# Substitutions in a nanobody designed against a Streptomyces ATP-binding protein

Target, an ATP-binding protein from Streptomyces (possibly a single domain of it): MTAGEARDTVRHLLDGHYAARGGPSGTEVADALLVTSELVTNANRHGGGLTAFSAHVVHGELMLQITDRSPLSPHVLEAERSTPGGFGWALASRLCRTLYVRPLPDGSGKTIVACLPL

Starting nanobody, numbered sequentially along the chain: QVQLVESGGGLVQAGGSLRLSCAASRRISTGYVVAWFRQAPGKEREFVAKISSSGSSTTYGDSVKGRFTISRDNAEYLVYLQMDSLKPEDTAVYYCAANLIYYVENPPENYEYWGQGTQVTVSS

Predicted structure:
Amino acid sequence: MTAGEARDTVRHLLDGHYAARGGPSGTEVADALLVTSELVTNANRHGGGLTAFSAHVVHGELMLQITDRSPLSPHVLEAERSTPGGFGWALASRLCRTLYVRPLPDGSGKTIVACLPL
Amino acid sequence: QVQLVESGGGLVQAGGSLRLSCAASRRISTGYVVAWFRQAPGKEREFVAKISSSGSSTTYGDSVKGRFTISRDNAEYLVYLQMDSLKPEDTAVYYCAANLIYYVENPPENYEYWGQGTQVTVSS
């Protein structure tokens, strides 16, 4: 799954959420799409490839779960690169109400859990 | 619980066509990734085709690429497998499988829900 496909999925989900609500009062949709793009891009570029993706609206928040093949945290992966233009973890941390890493039980990767206000 | 029901299997001559259908037992408000698998006697379950929740992305096993087409009707929660140019080696039980998220990889262990299977028999 590409970052573009994930953004389109989240856009469609949020369009449904706001259809009866008159739209967002601020930057909620733009922030959600940006965080989606950054997390999926990180999974594909630095996480060994995206292996699962889910998105849900729960209690007025968007909950994203992005699974990849690397058990290393996004911050550790970025710190080991020599190339500029790394992962937007700091950006995601600022925009998300909650952001954390859940290791897979078998050590084969991790799930990033992100919750954004709507 | 979501249940998947396959239909459209049967007996067909080599070179013929069949269309399989996979129906969900209820509406699905989450992601809905669907794949077809097949199992011939004495063989392991083989990946045939996968379609993304939106229908915008499809993946095929090498042995069926160019002959089989997966498609979906998201309004009705129906997924189809059009099988053309059938060969005797396509003879198998065909299974519909799903996960209720937007993306998973091809291996069968990534799918939570399975149909009962439908027999496809291709005679020479």

All structures and outcomes here were predicted by computer, and none was measured in an experiment.

Mutant 1. Thr30Gln lengthened a polar side chain in the nanobody's CDR1. The starting design had no reliable docked position, so Thr30 had no known partner. Predicted binding was weaker, and the starting design remained the parent sequence. The mutant could not be placed reliably either, leaving no contacts to explain the difference.

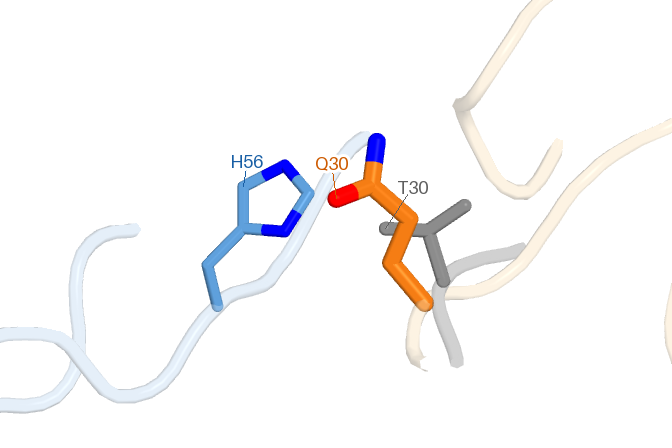
Thr30Gln is shown with target His56, with the old side chain in gray, the new one in orange and the target in blue. Here and below, any dashes link polar atoms that lie close in one sampled model; the text follows the consensus of the predictions, so the two can differ.

Mutant 2. Tyr103Arg replaced a CDR3 aromatic residue, also without assignable contacts, with a flexible, positively charged one. The modelled interaction got stronger, and this mutant became the parent sequence. The nanobody now had a defined position, with Arg103 just brushing Thr51 and Ala52 on a target strand. Such light contact did not explain the gain, and the effect may have been indirect.

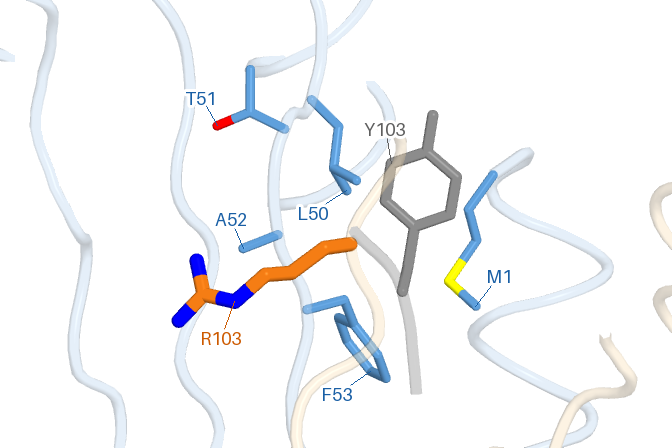
Tyr103Arg is shown with target Met1, Leu50, Thr51, Ala52 and Phe53.

Mutant 3. Ser57Phe/Tyr102Arg altered two loops at once. In CDR2, Ser57 had hydrogen-bonded to and rested against Glu5 on a target helix. In CDR3, Tyr102 had packed against target Met1, Leu50 and Phe53 and shared a backbone hydrogen bond with Phe53. Predicted binding was much weaker, and the parent sequence was kept. The mutant had no dependable binding mode. Removing a hydroxyl beside a carboxylate and putting a charge on a hydrophobic patch were both plausible causes, and their effects could not be separated.

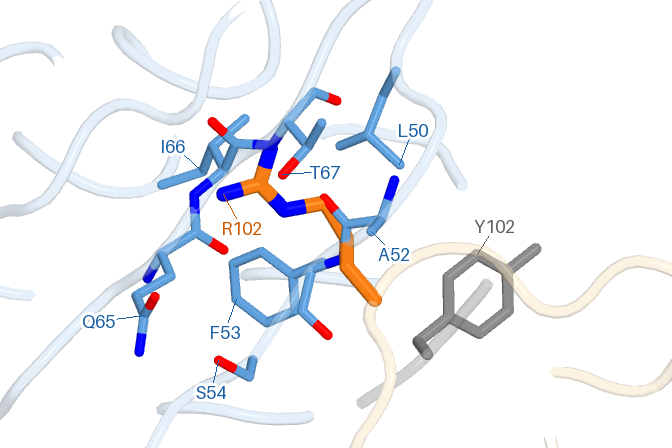
Tyr102Arg is shown laid onto the parent's pose, with target Leu50, Ala52, Phe53 and Ser54 among the residues drawn.

Mutant 4. Tyr102Phe removed only the hydroxyl from the nanobody ring that lay against target Met1, Leu50 and Phe53. The modelled interaction weakened, so Tyr102 stayed. The complex no longer settled into a convincing arrangement. The hydroxyl had shown no hydrogen bond to the target, so the contacts gave no clear reason, though its extra size or polarity may have helped to seat the ring.

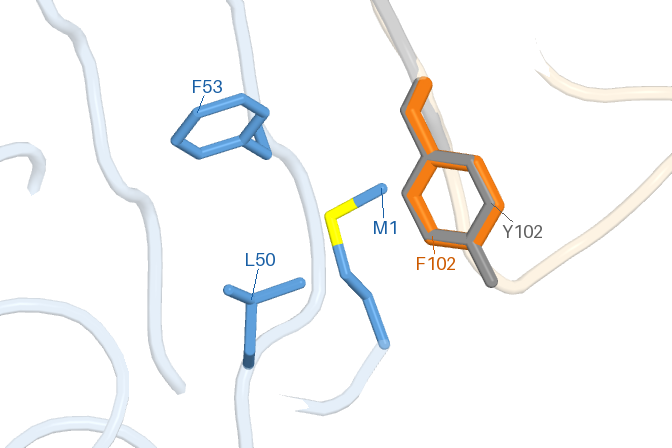
Tyr102Phe is shown with target Met1, Leu50 and Phe53.

Mutant 5. Arg103Gln put a shorter, neutral side chain at the CDR3 position that grazed target Thr51 and Ala52. Predicted binding came out weaker, and the parent sequence retained Arg103. Gln103 grazed the same two residues. Since arginine had outperformed both tyrosine and glutamine, its charge or reach might have mattered, but no specific contact showed how.

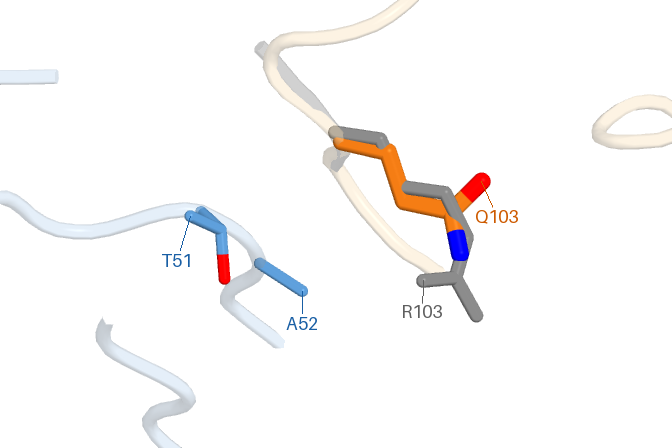
Arg103Gln is shown with target Thr51 and Ala52.

Mutant 6. Thr30Gln/Tyr102Trp combined a CDR1 substitution with a larger ring in CDR3. Thr30 had lightly touched target Leu13, while Tyr102 had packed on Met1, Leu50 and Phe53. The modelled interaction became much stronger, and both substitutions entered the parent sequence. Gln30 made only a glancing contact with target His12. Trp102 packed against Met1 and Leu50 and kept the backbone hydrogen bond to Phe53. A broad indole would plausibly suit those hydrophobic side chains, and Thr30Gln alone had not helped the starting design. However, Tyr102Trp was not tested alone, so the gain belonged to the pair.

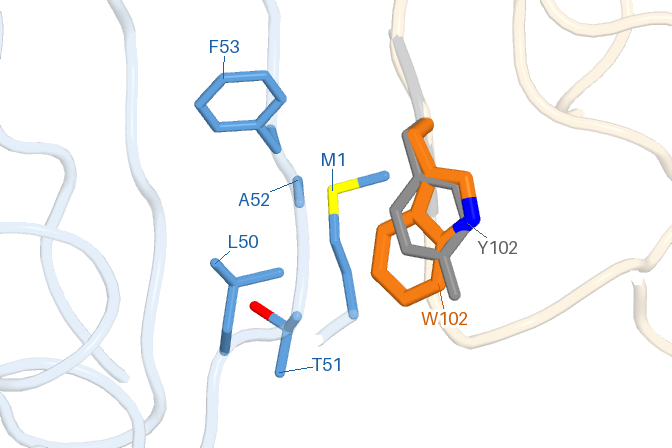
Tyr102Trp is shown with target Met1, Leu50, Thr51, Ala52 and Phe53.

Mutant 7. Leu100Asp placed an acid at a CDR3 position where leucine had packed against His56 on the target strand. Predicted binding was stronger, and Asp100 was carried into the parent sequence. It kept the packing and added a hydrogen bond to His56. The likely reason was that a carboxylate can accept a hydrogen bond from an imidazole, whereas leucine offers only a nonpolar surface.

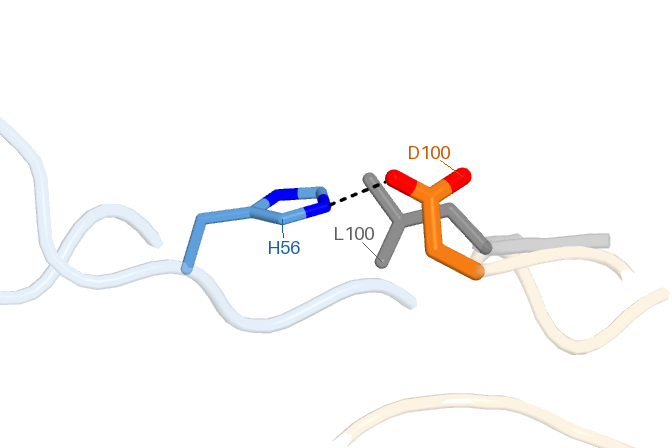
Leu100Asp is shown with target His56.

Mutant 8. Val104Pro changed a CDR3 residue that had both packed on target Thr51 and formed a backbone hydrogen bond with it. The result was a much weaker modelled interaction, and the substitution was dropped. Pro104 still lay against Thr51, but the hydrogen bond was gone. Its neighbours also rearranged: Ile101 moved from target Ser54 to Ala52, Arg103 packed on Ala52, and Trp102 lost that contact. Proline has no amide hydrogen and restricts the backbone, which probably disrupted the pairing of CDR3 with the target strand.

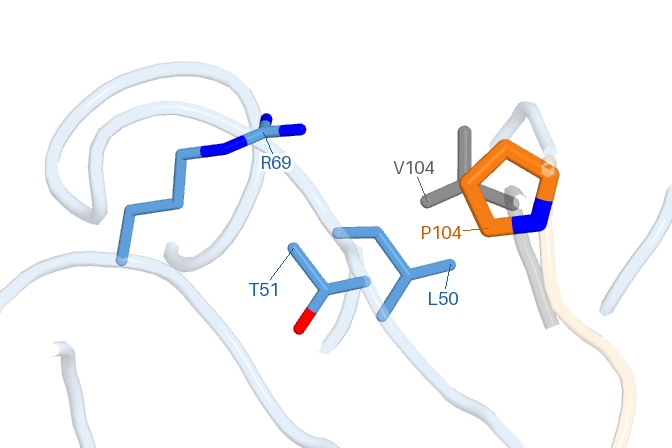
Val104Pro is shown with target Leu50, Thr51 and Arg69.

Mutant 9. Ser52Phe/Ser57Val made two CDR2 positions hydrophobic. Ser52 had been in faint contact with target Met1 and Thr9, and Ser57 had hydrogen-bonded to Glu5. Predicted binding was far weaker, and neither substitution was kept. Phe52 packed on target Met1, Thr9 and Phe53, while Val57 touched Glu5 without a hydrogen bond. Nanobody Asp100 gained a backbone hydrogen bond to target His56, but Ser29 and Ser56 lost their bonds to target His12 and Asp8, and nanobody Ser54 stopped packing on Asp8. The added bulk may have pushed the loops off the helix, although neither substitution could be blamed individually.

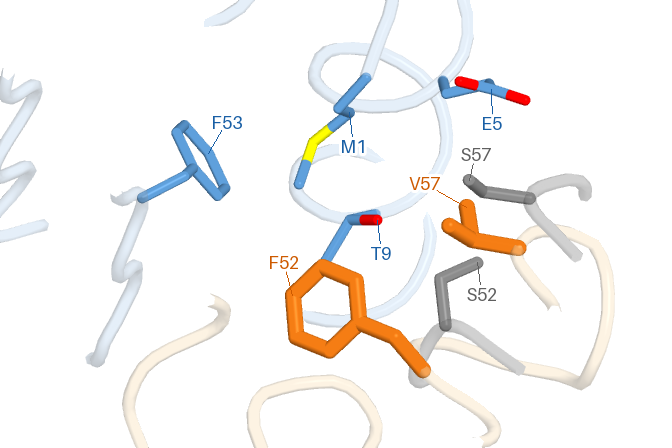
Ser52Phe/Ser57Val is shown with target Met1, Glu5, Thr9 and Phe53.

Mutant 10. Ser52Gly/Ser57Ala shrank the same two CDR2 serines, which faced target Met1 and Thr9 and target Glu5, respectively. The modelled interaction got weaker, leaving the parent sequence unchanged. Gly52 had no consistent partner, and Ala57 rested on Glu5 with a hydrogen bond through its backbone. Nanobody Ser56 lost its packing on target Asp8, and Trp102 lost its packing on target Ala52. A missing hydroxyl or a more flexible loop could have loosened the fit.

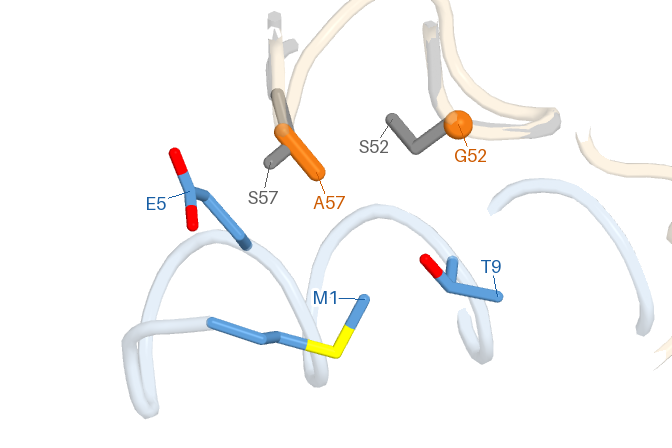
Ser52Gly/Ser57Ala is shown with target Met1, Glu5 and Thr9.

Mutant 11. Ser53Tyr introduced a large ring in CDR2, where serine had only skimmed target Thr9 and His12. Predicted binding weakened sharply, and Ser53 was retained. Tyr53 packed against Thr9, His12 and Leu13 on the helix. Meanwhile, target His12 lost its backbone hydrogen bond with nanobody Ser29 and its packing with framework Asn74. The ring seemed to have gained its own contacts by displacing more useful ones.

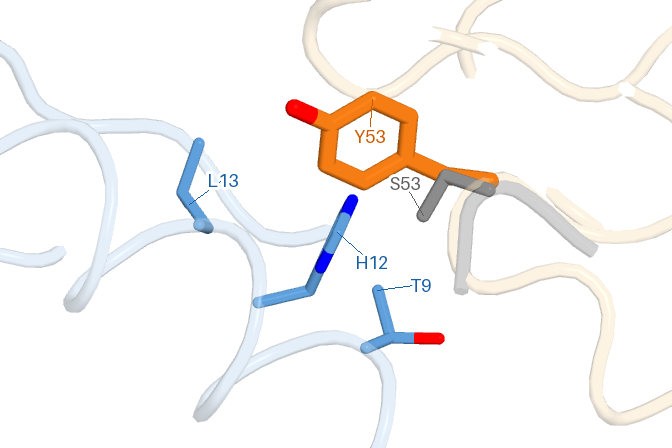
Ser53Tyr is shown with target Thr9, His12 and Leu13.

Mutant 12. Trp102Asn substituted a small amide for the CDR3 indole, which in this parent sequence packed on target Met1, Leu50 and Ala52 while its backbone bonded to Phe53. The modelled interaction was much weaker, and the mutant was set aside. No trustworthy docked position remained. Asparagine was presumably too small and polar to cover the hydrophobic patch.

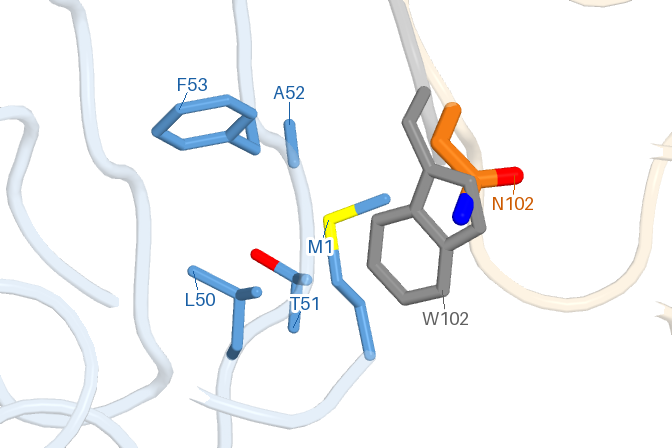
Trp102Asn is shown laid onto the parent's pose, with target Met1, Leu50, Thr51, Ala52 and Phe53.

Mutant 13. Ser52Lys put a long, charged side chain at the CDR2 position that lightly touched target Met1 and Thr9. Predicted binding became far weaker, so the parent sequence stood. The nanobody could no longer be positioned with confidence. Together with the Phe52 double mutant, this suggested little room at the site, and neither neighbouring target side chain could offset a positive charge.

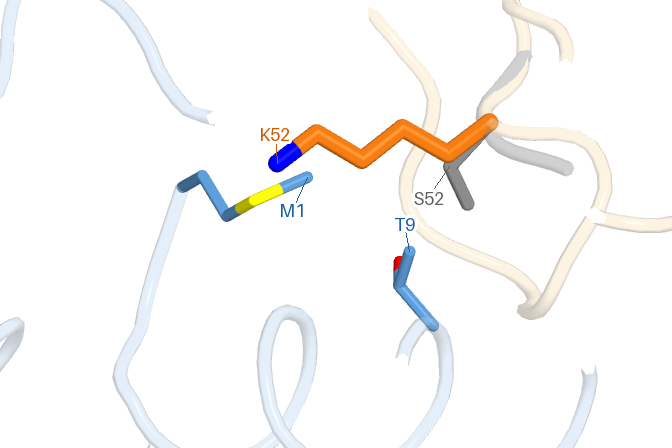
Ser52Lys is shown laid onto the parent's pose, with target Met1 and Thr9.

Mutant 14. Trp102Arg exchanged the CDR3 ring lying on target Met1, Leu50 and Ala52 for a long, basic side chain. This made the modelled interaction much weaker, and Trp102 stayed. As in mutant 3, arginine here left the binding mode unresolved, this time with no accompanying substitution. A flexible, charged group was probably a poor match for the nonpolar surface.

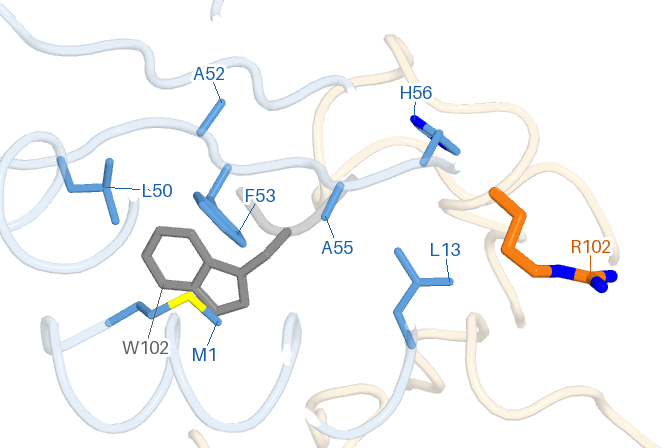
Trp102Arg is shown laid onto the parent's pose, with target Met1, Leu50, Ala52 and Phe53 among the residues drawn.

Mutant 15. Trp102Phe put a smaller aromatic ring at the CDR3 position touching target Met1, Leu50 and Ala52. Predicted binding was much weaker, and the substitution was not adopted. Phe102 packed on Met1, Leu50 and Phe53 and kept the backbone hydrogen bond, but it no longer packed on Ala52, and nanobody Asp100 lost its packing on target His56. Phenylalanine had now fallen short of both tyrosine and tryptophan, suggesting that the site preferred a larger ring system, perhaps one with a polar edge.

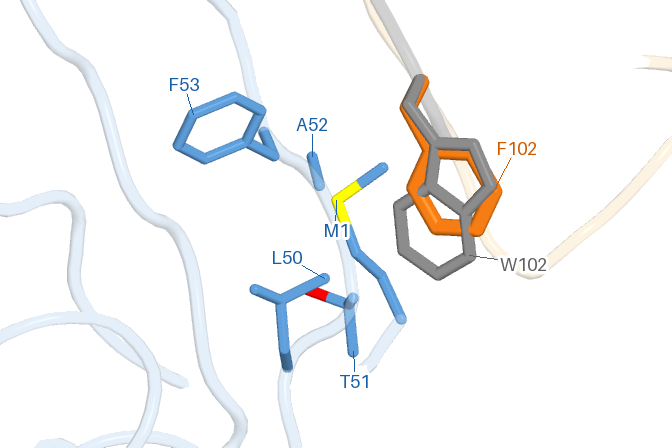
Trp102Phe is shown with target Met1, Leu50, Thr51, Ala52 and Phe53.

The best design was mutant 7, carrying Thr30Gln/Leu100Asp/Tyr102Trp/Tyr103Arg. Its predicted binding was much stronger than that of the starting design, and its interface was modelled with confidence.

Final sequence: QVQLVESGGGLVQAGGSLRLSCAASRRISQGYVVAWFRQAPGKEREFVAKISSSGSSTTYGDSVKGRFTISRDNAEYLVYLQMDSLKPEDTAVYYCAANDIWRVENPPENYEYWGQGTQVTVSS

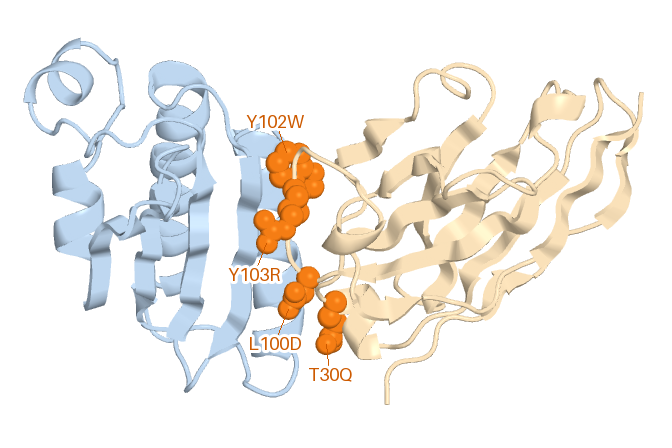
The whole final complex is shown with the target in pale blue, the nanobody in pale orange and the side chains that differ from the start as orange spheres.

Along the target strand, the predictions favored a CDR3 paired backbone to backbone, with Trp102 bonded to target Phe53 and Val104 to target Thr51. Position 102 needed a large aromatic side chain over target Met1, Leu50 and Ala52, and tryptophan was strongly preferred to phenylalanine, asparagine or arginine. Ile101 packed on target Ser54, and aspartate suited position 100 as a hydrogen-bond partner for target His56. Arginine was favored at 103 for reasons the contacts left open, while Gln30 had no demonstrated benefit of its own.

Along the target helix, the predictions favored small polar residues. Nanobody Ser57 hydrogen-bonded to target Glu5 and Ser56 to Asp8, nanobody Ser54 packed on Asp8 and His12, and Ser29 and framework Asn74 both bonded to His12. Serine was also preferred at nanobody positions 52 and 53, even though it made little contact. The changes to avoid were bulky side chains at those two positions, replacing Ser52 and Ser57 together, proline at 104, and new packing that came at the expense of the hydrogen bonds to the helix.